The target is CopZ from Acidobacteriaceae, a copper chaperone, and the sequence used may represent a single domain of the protein. Its binding site comprises a helix, a neighboring strand and adjoining loop residues.

Target sequence: MTTVDVLFHFAMAPSERSVLALASIREVYGIRRVTLDERAGTIGIEYDATRLNEPVVRQLLRRAGIEIVDAPSPEEPLEQDDPAVVQA

The starting design is a 92-residue minibinder: SSKEEEVDEKLIEKLKRALRNARNMSREEVEEKIKEILREFGFKIKFLEHFPRKRGDVWVFRAKRGRFSALFGLFLAFSGDGFAVRVIRRAQ

The predicted pose of the binder on its target:
């Protein structure tokens, strides 16, 4: 079993609707845990790396309305060619 | 259906009423109250998660009864000396 635990940072607190959309990610096959910490500005995602990968998880967060930033690693900018137009 | 809409409204009102004094309840007490009320209405809980917020808490849960399934967010918010309970529903 290959479980990956990644911490994502967001710039702005999610809206109530984004919190609900984030919760729906909990139901995606391969997602094990979703945590939200507004004080830290973080979302923790634990997922099955045999079914998902970090780019897909980032897209799930983006579709939920979460603006992910690269903190605490400011030297690594967000990937410029991340598909913003992923077809449903 | 109008019956399902009536049940949803009654569920939401019951949750709001039961948690009116949640300021004085522990996280675990709030979770148990949510579960109790959902079971009273015949719902099965697919998941129930808690997230802390800067000025309050939220519980997100999916409740299912028969063919009906909905995602709920129960937000506890503090504002000055005030306290509010908001329940938001998203049908799937």
């Amino acid at each position: 079993m290959t479980t990956v635990d990644v911490l994502f940072h967001f710039a702005m607190a999610p809206s109530e609707r984004s919190v609900l959309a984030l919760a729906s990610i909990r139901e995606v096959y391969g997602i094990r845990r979703v945590t939200l910490d507004e004080r830290a500005g973080t979302i923790g995602i634990e997922y099955d790396a045999t079914r998902l990968n970090e780019p897909v998880v980032r897209q799930l967060l983006r579709r939920a309305g979460i603006e992910i930033v690269d903190a605490p690693s400011p030297e690594e900018p967000l990937e410029q060619d991340d598909p913003a137009v992923v077809q449903a | 259906s109008s019956k399902e809409e009536e049940v949803d409204e009654k569920l939401i009102e019951k949750l709001k009423r039961a948690l009116r004094n949640a300021r004085n309840m522990s996280r675990e007490e709030v979770e148990e109250k949510i579960k109790e009320i959902l079971r009273e209405f015949g719902f099965k809980i697919k998941f129930l998660e808690h997230f802390p917020r800067k000025r309050g808490d939220v519980w997100v849960f999916r409740a299912k009864r028969g063919r009906f399934s909905a995602l709920f967010g129960l937000f506890l918010a503090f504002s000055g000396d005030g306290f509010a309970v908001r329940v938001i529903r998203r049908a799937q």

The target helix presents hydrophobic V19, L20, L22 and A23, flanked by charged E16, R26 and E27. V34, T35 and L36 lie on the strand, and P14 and E38 in loops. All structures and binding outcomes described here are computer predictions, not measurements.

The binder meets this site with four strands. Initially, its F47 lies against target R26 and E27, F51 against T35 and L36, and V58, V60, L71, F75 and I88 along the helix. Binder E49, R53, R62 and R86 form salt bridges with target R26, E38, E27 and E16, respectively. In each round, a script introduces substitutions into the working design, the best variant so far, and the result is compared with that design.

Round 1 introduces P52K/F83L, which is predicted to be beneficial. In the binder's first strand, P52 only grazes target L36 and E38, and K52 makes no persistent contact. Position 83, in the fourth strand, has none before or after. Nearby, binder L48 replaces F47 against target E27, and E49 gains packing with A23 and V34. Proline lacks a backbone NH and fits poorly in strands, so its removal may let this strand settle, although the two substitutions are not separated. Both enter the working design.

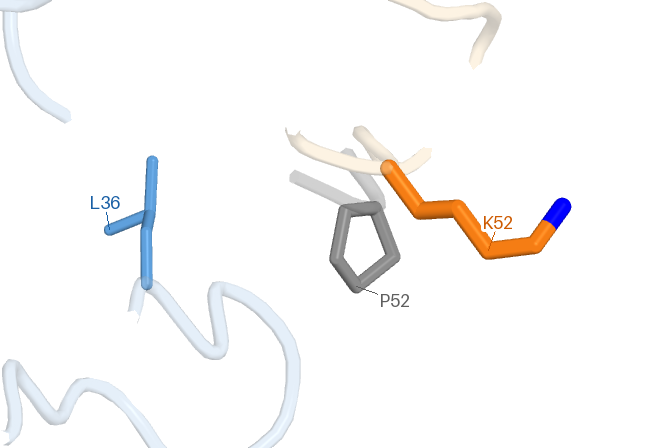
P52K beside target L36, with the old side chain in gray, the new one in orange and target residues in blue. The close-ups each come from a single predicted structure, whose polar contacts are dashed; only those that persist from model to model count as bonds in the text.

Round 2 tests F47E and gives a large predicted loss. Binder F47, in the first strand, now has no stable target contact. The glutamate forms a salt bridge and a backbone hydrogen bond with target R26, but also sits near the like charge of E27. The packing that binder L48 and E49 acquired in round 1 disappears. An exposed ion pair may be poor compensation for that packing, and F47 is retained.

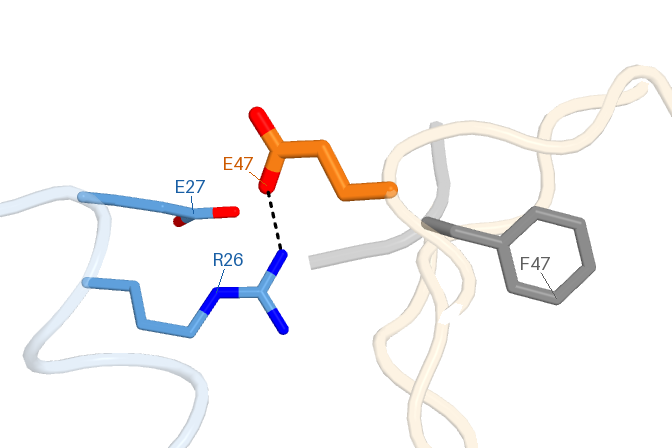
F47E with target R26 and E27.

In round 3, L48G/E49D/R89G is strongly disfavored by the calculation. Glycine at binder position 48 gives up the contact with target E27. The shorter D49 keeps the salt bridge to R26 but no longer packs against A23 or V34. Position 89, in the fourth strand, goes from no regular contact to a marginal one with L20. Lost packing and the flexibility of two glycines within strands are both plausible causes, and the variant is discarded.

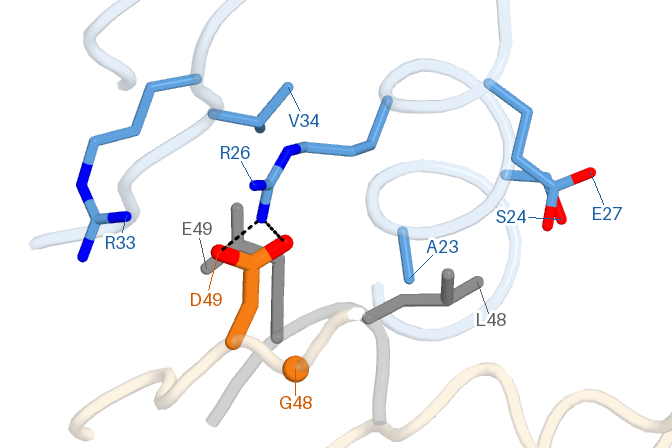
L48G and E49D near target A23, R26, E27 and V34.

Round 4, F72M/F75Y/R89N, is predicted to be neutral. In the binder's third strand, F75 covers target E16, V19 and L20, whereas the more polar tyrosine keeps only E16. M72, like the phenylalanine before it, just brushes L20, as does N89. Elsewhere, binder L48 reaches A23, and R53 reaches V19 and hydrogen-bonds to the P14 backbone, while V58 leaves V19. These shifts may offset one another. The working design is unchanged.

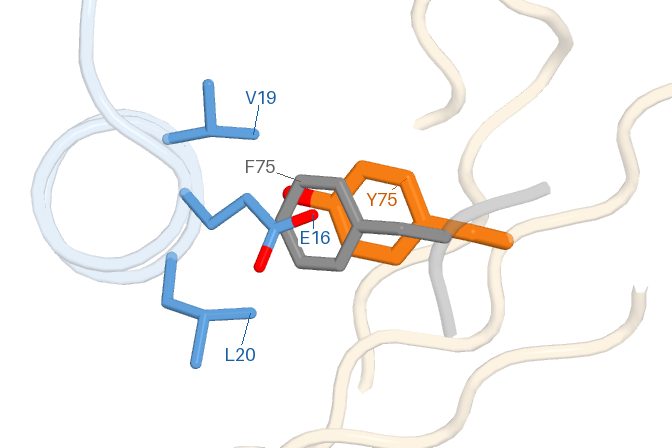
F75Y with target E16, V19 and L20.

The round 5 variant, W59Y/F78V/R90V, ranks better. Binder R90, in the fourth strand, only skims target R17, A21 and S24, whereas valine packs against L20. A β-branched, nonpolar residue suits both a strand and this hydrophobic neighbor, and it removes a positive charge from the vicinity of R17. Positions 59 and 78 make no lasting target contact in either form. Binder L48 gains A23 and R53 bonds to the P14 backbone, while V58 and F75 lose V19. R90V offers the most direct explanation but is not tested alone. All three substitutions are carried forward.

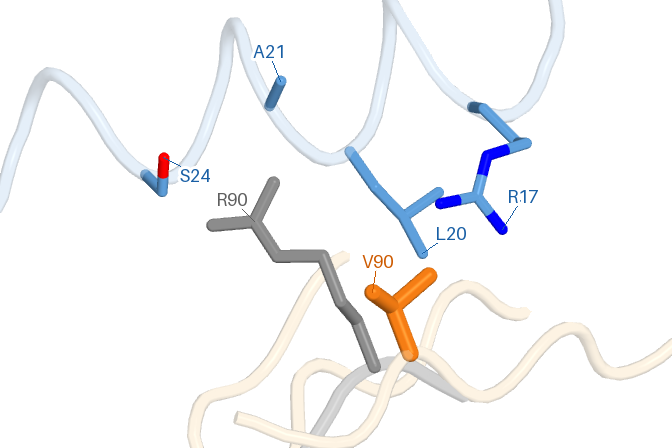
R90V with target R17, L20, A21 and S24.

Round 6 combines R53L/G73S/I88V and ranks far worse. Binder R53, in the first strand, forms a salt bridge with target E38 and a hydrogen bond to the P14 backbone. Leucine packs against V19, L36 and E38 but can make neither polar interaction. The smaller V88 keeps L20 and loses E16, while S73 is only marginally in contact with the helix. Binder L48 also loses A23 and E27. With several losses at once, the cause cannot be assigned, and none of the substitutions is kept.

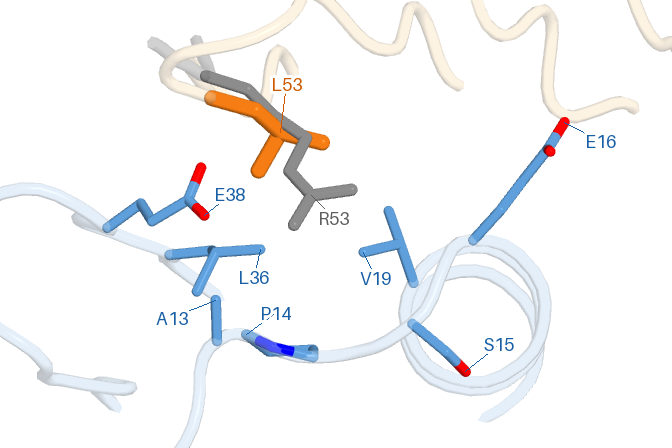
R53L with target P14, V19, L36 and E38.

In round 7, F51N/V60I is predicted to be strongly deleterious. The variant cannot be placed on the target with confidence, so only the former contacts are informative. Binder F51 spans the target helix (V19, L22, A23) and strand (V34, T35, L36), and V60, in the second strand, rests on L20 and A23. A small, polar asparagine would cover this largely hydrophobic surface poorly, although crowding by isoleucine could also contribute. F51 and V60 remain.

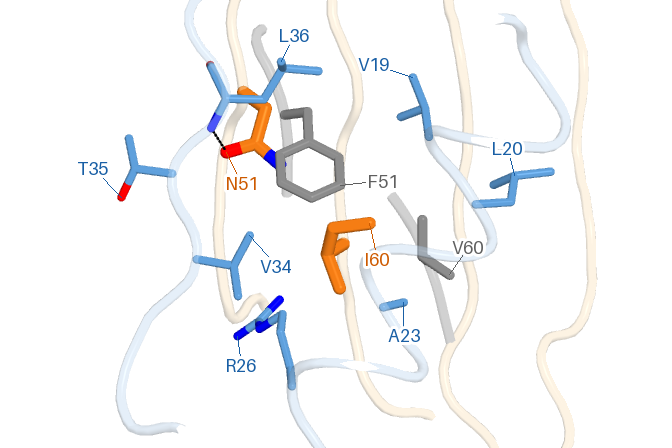
F51N and V60I with target V19, L20, A23, V34, T35 and L36.

Round 8 makes the single substitution E49L, which is favored by the calculation. Binder E49 forms a salt bridge with target R26 and a hydrogen bond to the V34 backbone. Leucine gives up both and packs against L22, A23, V34 and T35, between the helix and strand. Binder F51 withdraws from L22, A23 and V34 and gains E38, while L48 picks up R26. The predicted gain comes even though binder K46 now lies near the like charge of R26. Nonpolar packing thus appears more valuable here than the ion pair, perhaps because a carboxylate is costly to desolvate. L49 joins the working design.

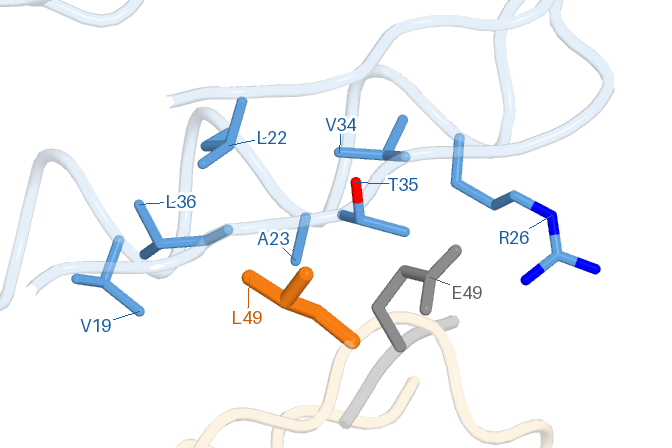
E49L with target L22, A23, R26, V34 and T35.

Round 9 applies F47E to this new background, and the result is a large predicted loss. The glutamate again pairs with target R26, and binder K46 is no longer close to that arginine. However, binder L48 loses its packing against A23 and R26. As in round 2, the new salt bridge coincides with displacement of the adjacent leucine, which may explain the cost. The substitution is dropped.

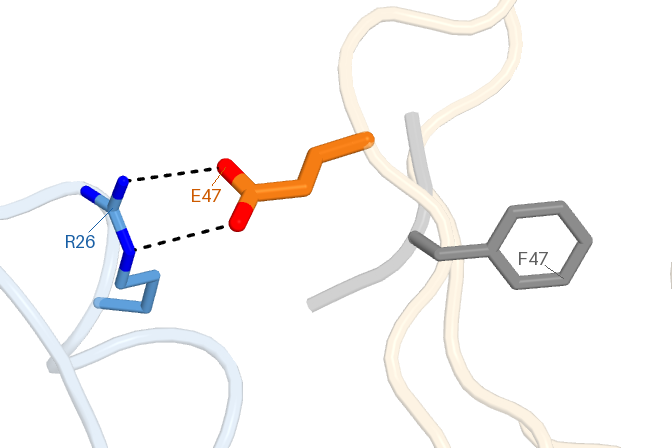
F47E beside target R26.

In round 10, R53L alone ranks far worse. The leucine touches target L36 and E38, but the salt bridge with E38 is gone, and binder F51 shifts from E38 toward L22 and V34. This isolates one component of round 6 and suggests that nonpolar contact cannot replace charge pairing at this end of the site. R53 is retained.

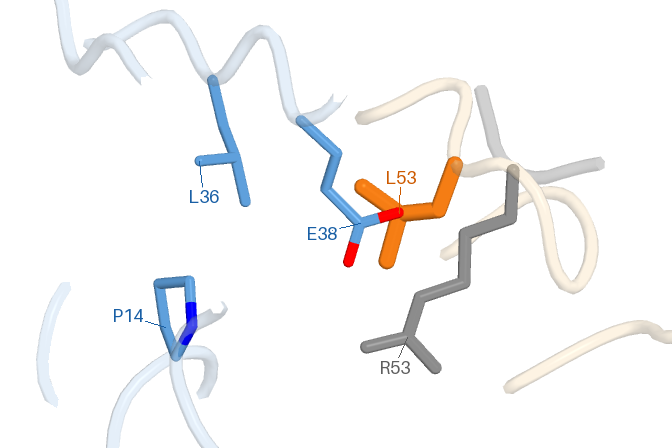
R53L with target P14, L36 and E38.

Round 11 tests L48A, which is predicted to be deleterious. Binder L48 lies across target A23, R26 and E27, whereas alanine makes no sustained contact. The binder shifts on the target, its F47 moving onto E27 and its L49 losing L22 and V34. The larger side chain probably helps position the first strand, in line with round 3, and it stays.

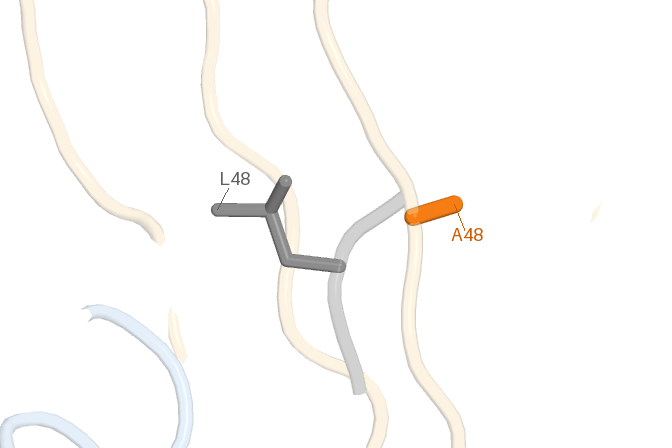
L48A, with the previous binder superimposed on the new pose and no target residue near enough to be drawn.

Round 12 pairs F47E/R53L and ranks worse. The binder again moves, gaining a salt bridge between its E47 and target R26 while losing that between position 53 and E38. Binder L48 comes away from A23 and R26. The predicted loss is smaller than for either substitution alone, which the contacts do not explain. The pair is not adopted.

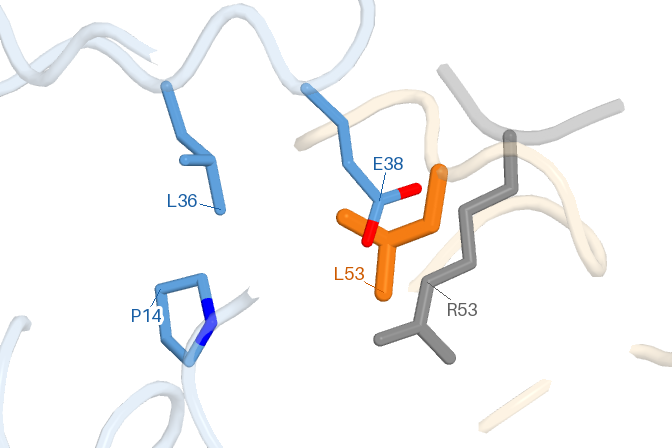
R53L in the F47E/R53L variant, with target P14, L36 and E38.

In round 13, R53L/V58A is strongly disfavored. Binder position 58, in the second strand, has only glancing contact with target V19 as either valine or alanine. L53 again lies against L36 and E38 without a salt bridge. Because R53L alone gives a large predicted loss, little can be concluded about V58A, and neither is kept.

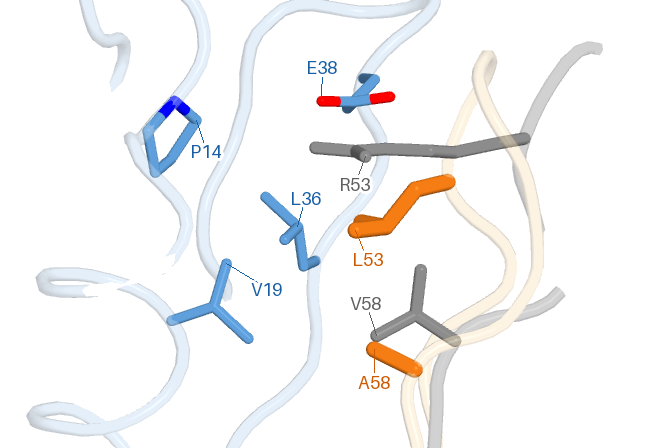
R53L and V58A with target P14, V19, L36 and E38.

Round 14, K35R/R53L, likewise produces a large predicted loss. Position 35 lies in the binder's second helix, and neither lysine nor arginine engages the target there. The pose shifts, and the salt bridge to target E38 is absent. The conservative helix substitution does not compensate, and the working design stands.

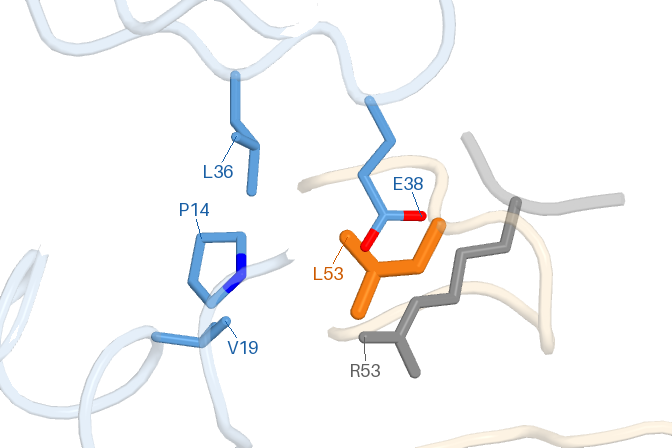
R53L in the K35R/R53L variant, with target P14, V19, L36 and E38.

Round 15 tests R53L/G82S, which is predicted to be strongly deleterious. Binder position 82, in the fourth strand, has no consistent target contact as glycine or serine. L53 touches only target E38, and binder L49 loses V34. The missing arginine is again the likeliest cause, and the variant is set aside.

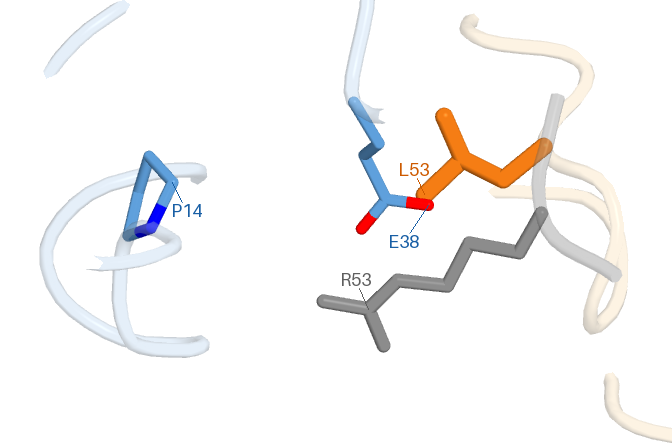
R53L in the R53L/G82S variant, with target P14 and E38.

In round 16, R53E/R62Q ranks far worse. No reliable binding geometry is obtained. In the working design, binder R53 pairs with target E38, and R62, in the second strand, pairs with E27. The substitutions would put a like charge beside E38 and remove the counter-charge for E27. The outcome agrees with the other replacements of R53, but the contribution of R62Q is unresolved. Neither is adopted.

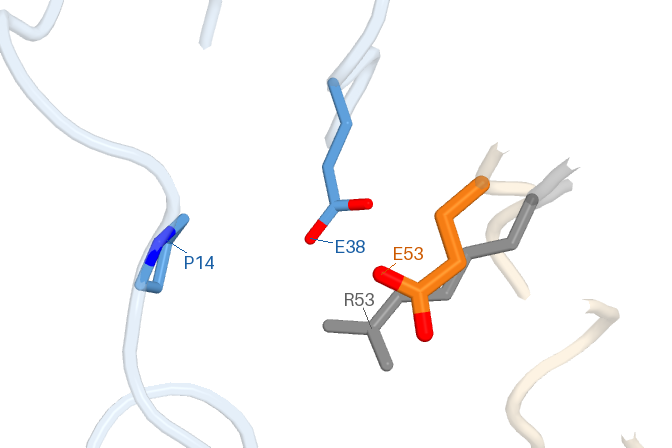
R53E near target P14 and E38, with the variant superimposed on the earlier design's pose.

The best design overall is that of round 8, which carries E49L/P52K/W59Y/F78V/F83L/R90V. It ranks far better than the starting design, and its interface is predicted with confidence.

Final sequence: SSKEEEVDEKLIEKLKRALRNARNMSREEVEEKIKEILREFGFKIKFLLHFKRKRGDVYVFRAKRGRFSALFGLFLAVSGDGLAVRVIRVAQ

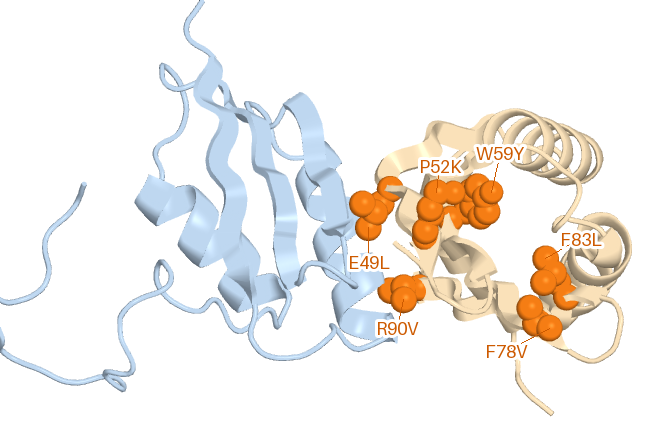
The final complex, with the target in pale blue, the binder in pale orange and side chains that differ from the start as orange spheres.

For this target, the predictions favor a hydrophobic strand surface bordered by arginines. In the binder's first strand, they favor leucine over alanine at 48, against target A23, R26 and E27, and leucine over glutamate at 49, against L22, A23, V34 and T35. A large nonpolar residue at 51 covers V19 and L36. Binder V60, L71, F75, I88 and V90 surround target L20, although the evidence for these positions and for 51 comes from modelled contacts and combined substitutions. Among the charged positions, arginine at 53 opposite target E38 is best supported, while R62 and R86 pair with E27 and E16 but are not tested individually.

The calculation disfavors glutamate at 47, despite its salt bridge with target R26, as well as a small side chain at 48 and loss of the positive charge at 53. Variants with glycines in the strands or asparagine at 51 also rank far worse, though these accompany other changes. Overall, the predictions favor pairing the target's glutamates with arginine and meeting the surface around R26 with nonpolar side chains.